The starting design is an antibody Fv modelled against a BolA-like protein from Oomycota, where it lies across a helix and the neighbouring strands.

Target: MWGALRRGLTPSQRSSSQGLSAMRRMLSTKSEAELAMQASLESQLEATHVKVLDVSGGCGAMYDIEIVSPRFVGQSRVKQHRMVNEALKNEIKEMHGLTIRTLTPEQFAAKQ

Starting design: VH: QITLKESGPTLVKPTQTLTLTCTVSGFSLTFQTVHWIRQPPGKALEWLGVIDYNGEIDYNAAFMSRLTITKDNSKNQVVLTMNNMDPVDTATYYCAREDMITLEIEYWGQGTLVTVSS VL: DIQMTQSPSSLSASVGDRVTITCKASQDIENNVAWYQQKPGKAPKLLIYDASTRQTGVPDRFSGSGYGTDFTFTISSLQPEDIATYFCQQDYNEYRTFGQGTKLEIK

Backbone model:
């Protein structure tokens, strides 16, 4: 990732057992809702990259979504968003806030 | 609370360049789309253009030769530049944000009246 | 570009009357029409989107209908506070096109 991790750690901060436990907890904290929405977008829109984050502290109230799909090529941003809203229409009913970023594969590659 | 506020000169002479700044708060420009719209006194709304969260821009064809929209996500600012101002460009200028779900232009600034006269 | 032709340009009606304003799109835009109210000196306020859906907080007397090219906005029982100019707007794509507006006055 970055040299900051190497520089930010001292030998005395090598608490490997705590680090492994925290990593396992992080992997287990991805919510069923986040995973389900990711799978739905991948299935319905043939998405090649999906990032679904609960930004409400795990309450399921607010989400931030970034989605890349070849199906967005040749579509206006408005139509791309309508495709996402349709794919997630049942999930959106339960949300208080939603942020969506749609990109074509070319747009995504340019931002890497 | 979502807010947008237009700022800049209220009086511009013909042929000068107008620069208006839209300062936003309550949301991030990295995720939201902002439009510029104007309204000449007593007349209809005229859409000028849009800059989306990807930085992609579309302009009204009638204005594109003299219009530039830019943004600075870190400063929460969207900037409209319009060259070669003419008295017919006298209008109230609005910046506005669309809603991410409905895609409607829902959140409007208060508007700023720009008068173009000698 | 998609043109929105709105009629009438002005309308005078009495309190309690049913008011109807129409908008015609130059091409099929499905249900992608919004209706705005603008009072003097103020920014426009969204009333109706997706042709028929009321925005939160908008009174039931305001409604919209239509699909394709022909759209209608209705105030079922006109109130004194409804004096304003009303605009349709297409949002089929990135470009937003406003109708010319209808000035509504109370007799």
């Amino acid at each position: 990732m970055w040299g900051a991790l190497r520089r930010g750690l001292t030998p005395s901060q090598r608490s490997s057992s705590q680090g492994l436990s925290a990593m396992r907890r992080m992997l287990s904290t991805k919510s069923e809702a986040e995973l389900a929405m990711q799978a739905s977008l991948e299935s319905q829109l043939e998405a090649t990259h999906v990032k679904v984050l609960d930004v409400s502290g795990g309450c399921g109230a607010m989400y931030d979504i970034e989605i890349v799909s070849p199906r967005f090529v040749g579509q206006s941003r408005v139509k791309q968003h309508r495709m996402v809203n349709e794919a997630l229409k049942n999930e959106i009913k339960e949300m208080h806030g939603l942020t969506i970023r749609t990109l074509t594969p070319e747009q995504f590659a340019a931002k890497q | 609370q979502i807010t947008l506020k237009e700022s800049g000169p209220t009086l511009v002479k013909p042929t000068q360049t107008l620069t208006l700044t839209c300062t936003v708060s309550g949301f991030s420009l990295t995720f939201q789309t902002v439009h510029w719209i104007r309204q000449p006194p007593g007349k209809a709304l005229e859409w000028l253009g849009v800059i989306d969260y990807n930085g992609e821009i579309d302009y009204n064809a009638a204005f594109m030769s003299r219009l530039t929209i830019t943004k600075d996500n870190s400063k929460n600012q969207v900037v409209l530049t319009m060259n070669n101002m003419d008295p017919v460009d006298t209008a109230t200028y609005y910046c506005a944000r669309e809603d991410m779900i409905t895609l409607e232009i829902e959140y409007w600034g208060q508007g700023t009246l720009v008068t173009v006269s000698s | 570009d998609i043109q929105m032709t709105q009629s009438p340009s002005s309308l005078s009606a009495s309190v309690g009357d049913r008011v109807t304003i129409t908008c015609k799109a130059s091409q099929d835009i499905e249900n992608n029409v919004a209706w705005y109210q603008q009072k003097p000196g103020k920014a426009p306020k969204l009333l109706i989107y997706d042709a028929s859906t009321r925005q939160t907080g908008v009174p039931d007397r305001f409604s919209g209908s239509g699909y394709g090219t022909d759209f209608t906005f209705t105030i079922s029982s006109l109130q004194p506070e409804d004096i304003a100019t009303y605009f349709c707007q297409q949002d089929y794509n990135e470009y937003r096109t406003f109708g010319q507006g209808t000035k509504l006055e109370i007799k």

Numbering is sequential along each chain. Heavy-chain T33, D52, Y53 and E98 and light-chain E94 surround target R77, both glutamates forming salt bridges with it. Light-chain N32 and D91 hold target R82. Heavy-chain F31 rests on target D64 and T99, and heavy-chain M100 on target H81, T99 and I100. All structures and binding outcomes described here are computed, and none is measured.

Light-chain N93I probably leaves the binder gripping the target less tightly, according to the prediction. The asparagine only grazes target S76 and V78, and the mutant cannot be placed reliably, so the contacts do not explain the loss.

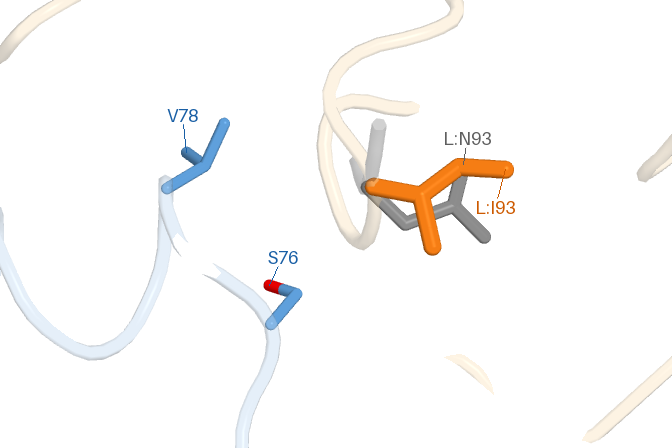
Light-chain N93I beside target S76 and V78, with the old side chain gray, the new one orange and target residues blue. The close-ups each come from a single predicted structure, whose polar contacts are dashed; the discussion ignores those that don't recur across predictions.

Swapped into the running best, still the starting design, heavy-chain D52L impairs predicted binding. The aspartate lies against target R77, whereas the leucine mutant has no dependable pose. Leucine may be a poor partner for the arginine's charged end.

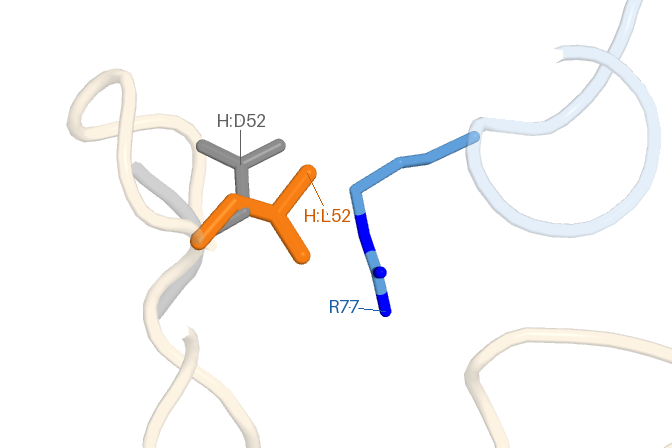
Heavy-chain D52L with target R77.

Once heavy-chain T30W is introduced, the binder is predicted to be neither tighter nor weaker. Both side chains merely brush target R101, suggesting that the large ring finds little to cover. Light-chain Y92 and E94 gain hydrogen bonds with target R82 and V78, respectively, without evident benefit, and the swap is dropped.

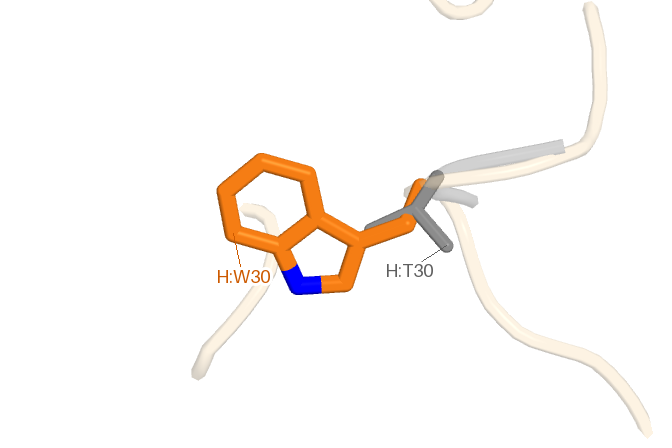
Heavy-chain T30W, with no target residue near enough to draw.

Computed binding after heavy-chain T33W/M100L with light-chain N32W is worse than that of the running best. The original residues touch target R77, the H81/T99/I100 patch and R82, respectively, and the mutant finds no reliable placement. Tryptophans could crowd these occupied sites, but no single swap can be blamed.

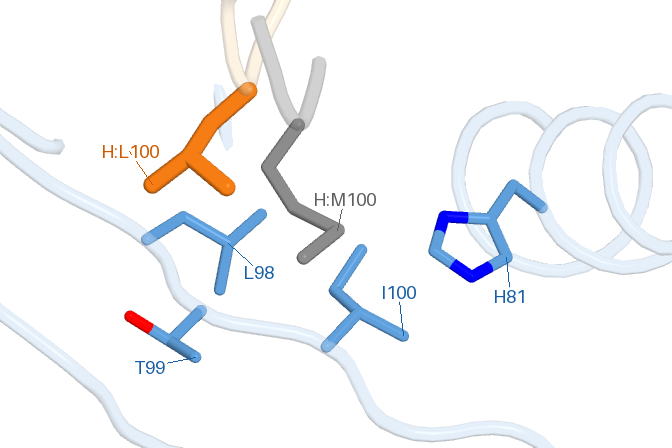
Heavy-chain M100L with target H81, L98, T99 and I100.

Heavy-chain N54D is expected to leave the binder holding the target more tightly. The asparagine only skims target R101 and its neighbours, while the similarly sized but charged aspartate forms a salt bridge with R101. Heavy-chain F31 also gains packing against target V55, M62 and G97, although light-chain E94 loses its packing on target R77. The charge pair may help the Fv settle differently on the target, and this mutant becomes the running best.

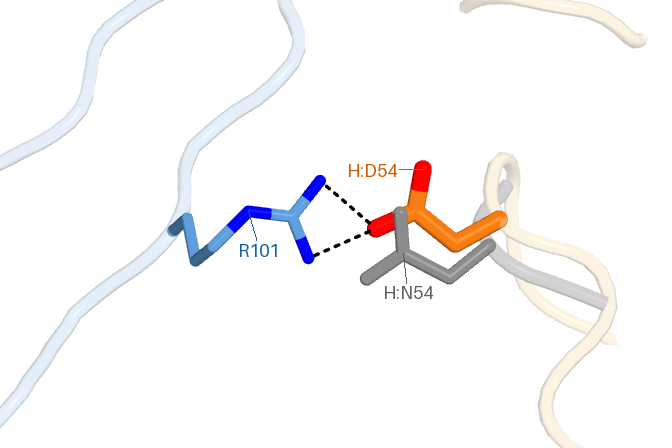
Heavy-chain N54D with target R101.

In the new running best, light-chain D50G does not alter modelled binding. Neither aspartate nor glycine keeps a steady contact with the target, which may explain the tolerance. Heavy-chain I101 loses its contact with target K93 at no apparent cost, and the swap is not kept.

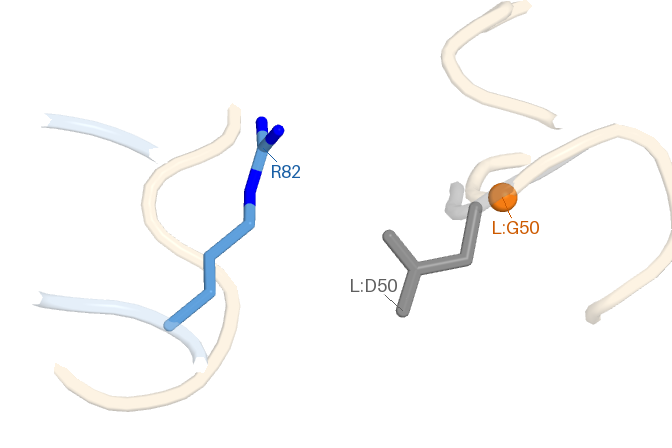
Light-chain D50G with target R82.

With heavy-chain E104Y and light-chain D91W/N93L, the Fv becomes a far weaker binder in the prediction. Light-chain D91 forms a salt bridge with target R82 before the change, while the other two positions touch the target only lightly. No trustworthy pose emerges afterwards. Replacing the arginine's partner with a bulky ring is a plausible cause, though the swaps are not separated.

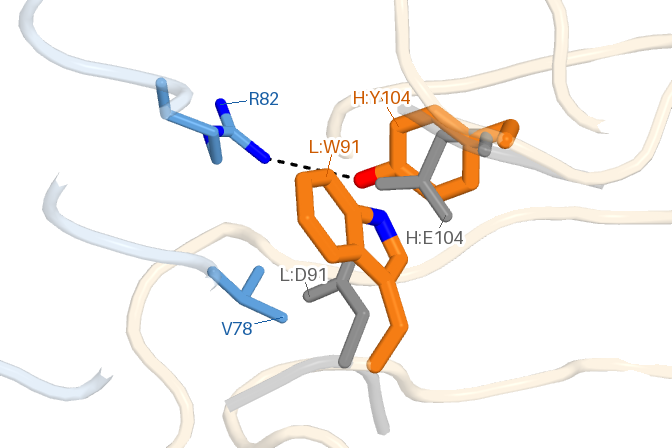
Light-chain D91W and heavy-chain E104Y with target V78 and R82.

Predicted binding after heavy-chain F31S/Y53M is far worse than that of the running best. There, heavy-chain F31 covers target V55, M62, G97 and T99, and heavy-chain Y53 lies on target T99 and I100, hydrogen bonding to the I100 backbone. The mutant cannot be positioned with confidence. Removing both rings probably strips away much of the packing on the target's strands, but the share of each is unknown.

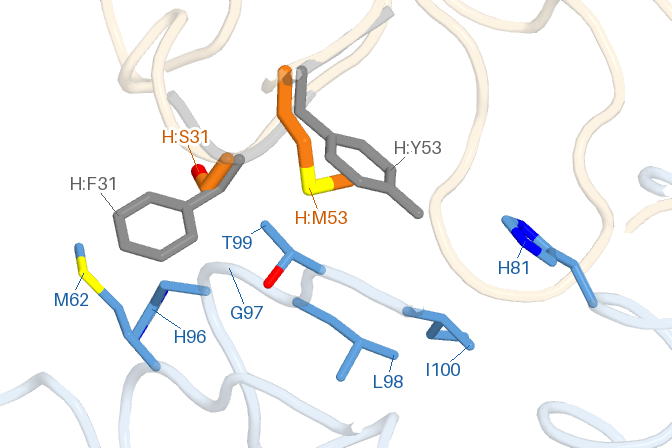
Heavy-chain F31S/Y53M with target M62, H81 and H96 through I100.

Light-chain Y92P is predicted to leave the binder binding far less tightly. The tyrosine makes only glancing contact with target S76, and the mutant has no settled pose. So slight a contact does not explain the result. Proline restricts the backbone and may distort the loop that carries light-chain D91 and E94.

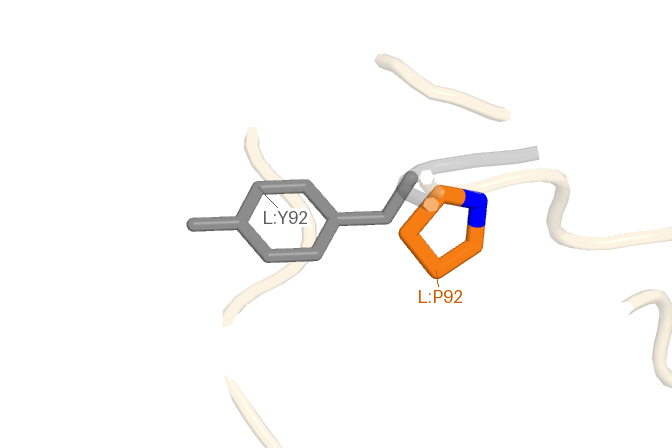
Light-chain Y92P, with no target residue within drawing range.

Swapped into the running best, heavy-chain M100F greatly boosts computed binding. Methionine in this background nestles against target I92, M95, H96, G97 and L98, with its backbone hydrogen bonded to target N85. Phenylalanine keeps the same partners, so the gain presumably comes from a rigid, broad ring filling this largely nonpolar patch better than a flexible chain. The swap is carried forward, even though heavy-chain F31 loses its packing on target G97 and heavy-chain I101 on target K93.

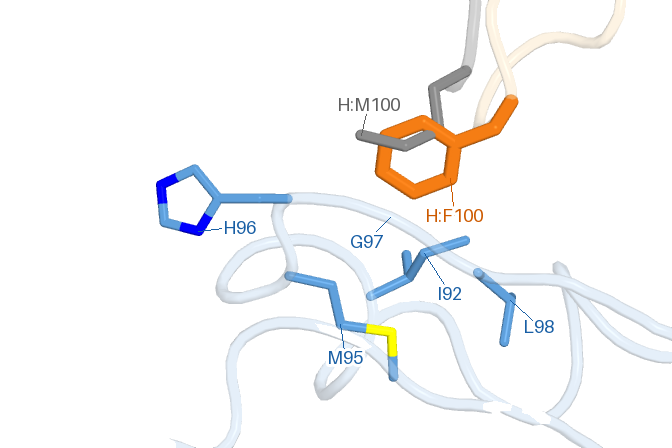
Heavy-chain M100F with target I92, M95, H96, G97 and L98.

Once heavy-chain D52Q and light-chain N93T are introduced, the modelled binder becomes much weaker. Heavy-chain D52 has a salt bridge with target R77 in the running best, and glutamine reduces this to packing. Light-chain T93 grazes target S76 and V78 just as asparagine does, and heavy-chain E104 gains a salt bridge with target R82. The lost charge pair may matter, but so may threonine, which branches close to the backbone like the unfavorable isoleucine at that position.

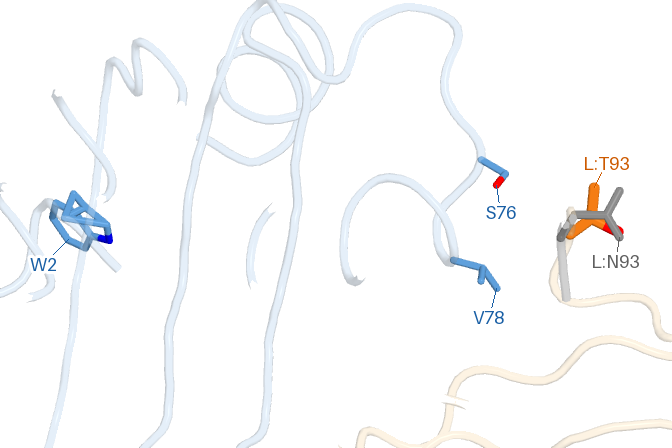
Light-chain N93T with target W2, S76 and V78.

Expected binding after light-chain E94R falls far below that of the running best. Glutamate forms a salt bridge with target R77, packs against R77 and V78, and hydrogen bonds to the backbone of both. Arginine retains only the V78 packing and puts a positive charge beside R77. Repulsion and the lost hydrogen bonds probably act together.

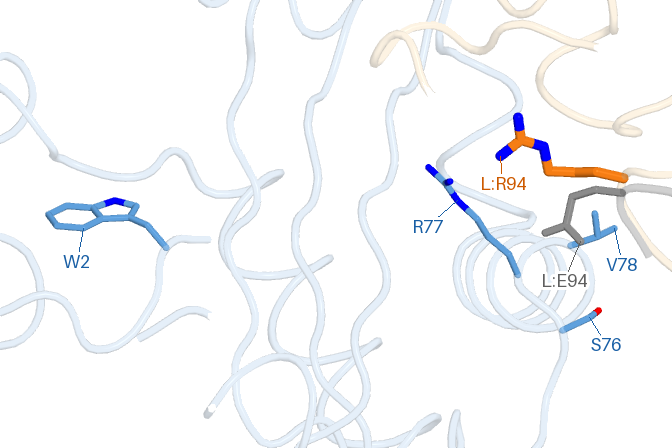
Light-chain E94R with target W2, S76, R77 and V78.

Heavy-chain Q32F/E56L probably tightens binding, as modelled. Heavy-chain position 32 brushes target H96 before the swap and both H96 and G97 afterwards, while heavy-chain position 56 stays at the fringe of target R77. More nonpolar surface at the rim may help, but these light contacts neither explain the gain nor assign it to one swap. Both join the running best.

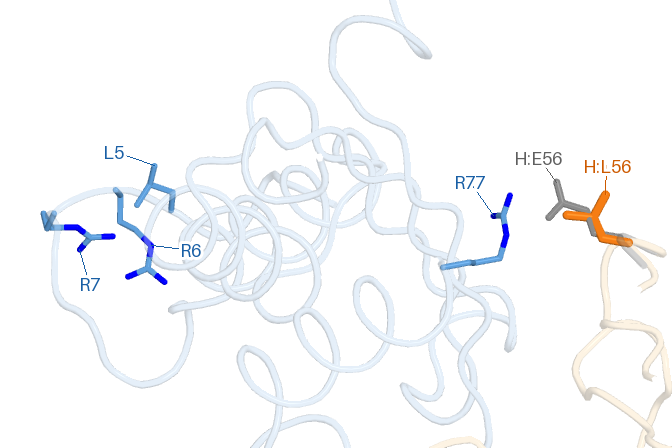
Heavy-chain E56L with target L5, R6, R7 and R77.

Placed in this background, heavy-chain Y53F/L56F/F100L severely impairs predicted binding. The swaps remove the tyrosine hydroxyl that likely bonds to the target I100 backbone, enlarge a side chain near target R77, and take the ring out of the patch around target M95. No reliable pose remains. Leucine at heavy-chain position 100 again accompanies a loss, though again alongside other swaps.

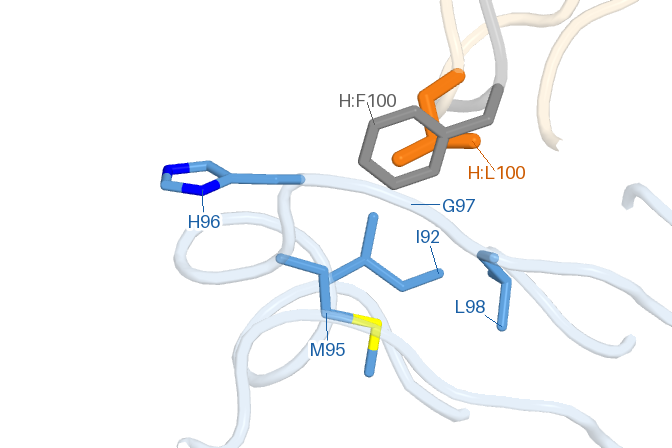
Heavy-chain F100L with target I92 and M95 through L98.

Once heavy-chain D52Y/D58Y and light-chain D91S are introduced, the Fv is predicted to become a tighter binder. Neither heavy-chain aspartate has a steady target contact at this stage, whereas Y52 lies against target R77 and Y58 just reaches it. Aromatic faces generally pair well with arginine's flat, charged group. Light-chain S91 trades the salt bridge with target R82 for a hydrogen bond and keeps the backbone bond.

Nearby, target R82 gains a salt bridge from heavy-chain E104 and packing from light-chain N32, while heavy-chain D54 switches its salt bridge from target R101 to R77. The benefit belongs to the swaps as a set, and all three are carried forward.

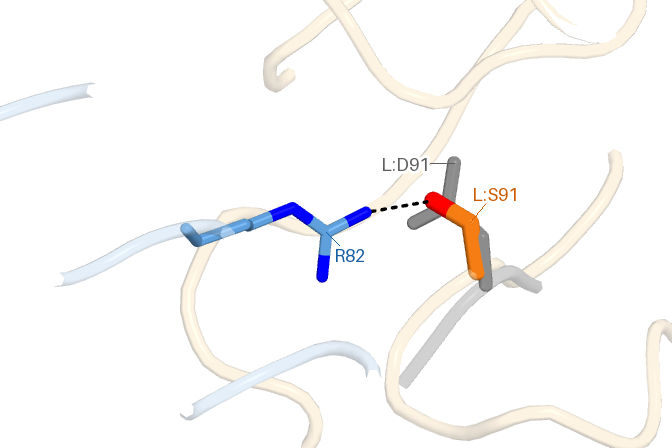
Light-chain D91S with target R82.

Computed binding after heavy-chain Y52W is on par with that of the running best. Tryptophan keeps the contact with target R77 and extends to V78 and H81. Heavy-chain Y53 gains a hydrogen bond with target H81, and heavy-chain Y58 and light-chain E94 add packing on target R77 and S76, respectively. The extra contacts bring no clear advantage, suggesting that either ring suffices, and tyrosine stays.

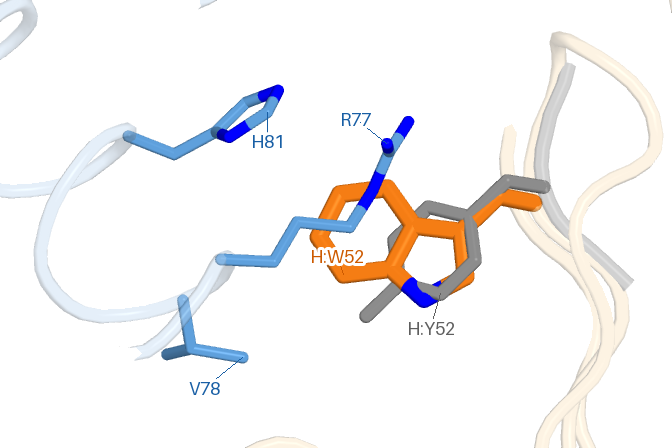
Heavy-chain Y52W with target R77, V78 and H81.

Heavy-chain T102Y is expected to leave the binder binding just as tightly. Threonine and tyrosine each only skim target R82, so the added bulk appears to go unused. The running best is unchanged.

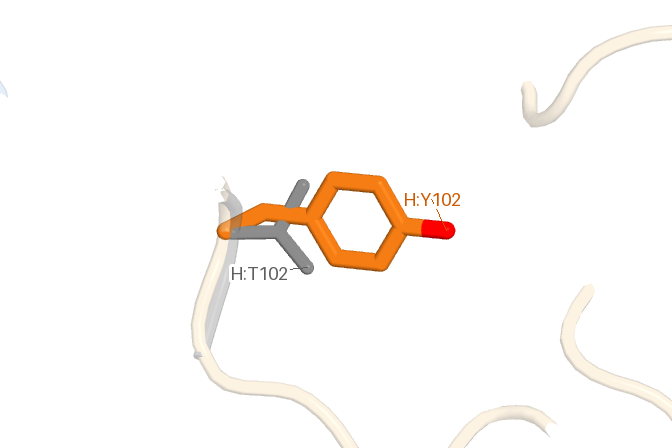
Heavy-chain T102Y, with no target residue close enough to show.

Swapped into the running best, light-chain N93M makes no appreciable difference to predicted binding. Methionine rests on target S76, which asparagine only grazes, while light-chain E94 loses its packing against target V78. A flexible, unbranched chain may fit here more easily than isoleucine, but the swap is not retained.

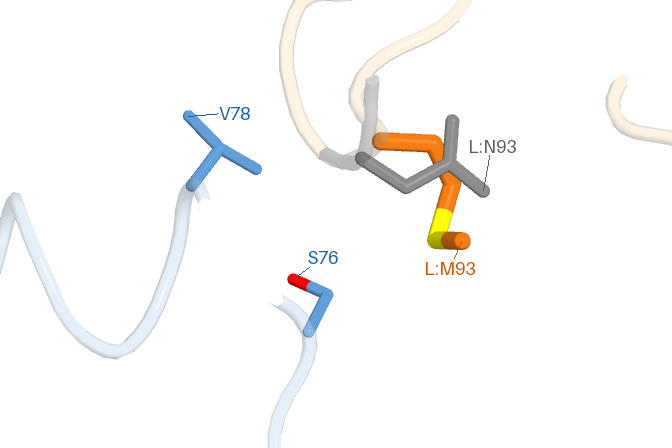
Light-chain N93M with target S76 and V78.

The best design overall carries heavy-chain Q32F/D52Y/N54D/E56L/D58Y/M100F and light-chain D91S. It is predicted to bind far better than the starting design, with a confidently modelled interface.

Final design: VH: QITLKESGPTLVKPTQTLTLTCTVSGFSLTFFTVHWIRQPPGKALEWLGVIYYDGLIYYNAAFMSRLTITKDNSKNQVVLTMNNMDPVDTATYYCAREDFITLEIEYWGQGTLVTVSS VL: DIQMTQSPSSLSASVGDRVTITCKASQDIENNVAWYQQKPGKAPKLLIYDASTRQTGVPDRFSGSGYGTDFTFTISSLQPEDIATYFCQQSYNEYRTFGQGTKLEIK

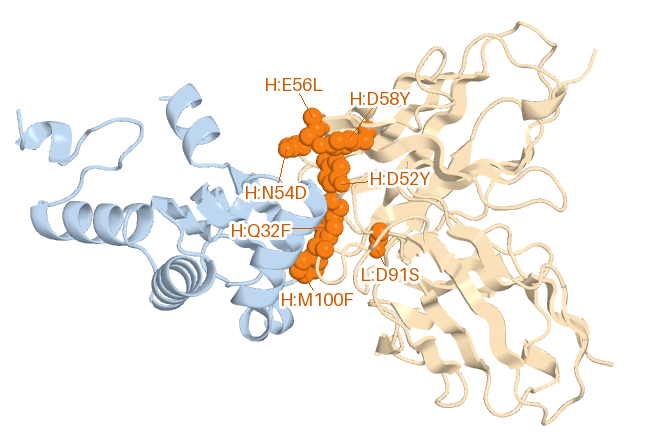
The whole final complex, with the target pale blue, the binder pale orange and the side chains that differ from the start as orange spheres.

The predictions favor a binder that covers the target's nonpolar surfaces with rings and surrounds target R77 and R82 with complementary side chains. The clearest preference is phenylalanine at heavy-chain position 100, against target I92 and M95 through L98, with the backbones of heavy-chain F100 and I101 bonded to target N85. Heavy-chain F31 and Y53 cover target V55, M62 and T99, and Y53 bonds to the target I100 backbone, although the evidence for these two comes from combined swaps.

Around target R77, the predictions favor acids at light-chain position 94 and heavy-chain position 54, with tyrosine or tryptophan at heavy-chain position 52 and heavy-chain L56 alongside. Target R82 is met by small polar light-chain S91 and N32, acidic heavy-chain E104 and nonpolar heavy-chain L103, while light-chain E30 pairs with target K79.

The predictions disfavor a positive charge at light-chain position 94, proline at light-chain 92, isoleucine at light-chain 93 and leucine at heavy-chain 52. Less certainly, they argue against tryptophan at light-chain 32 or 91 and leucine at heavy-chain 100. Extra bulk at the peripheral heavy-chain positions 30 and 102 brings no predicted gain.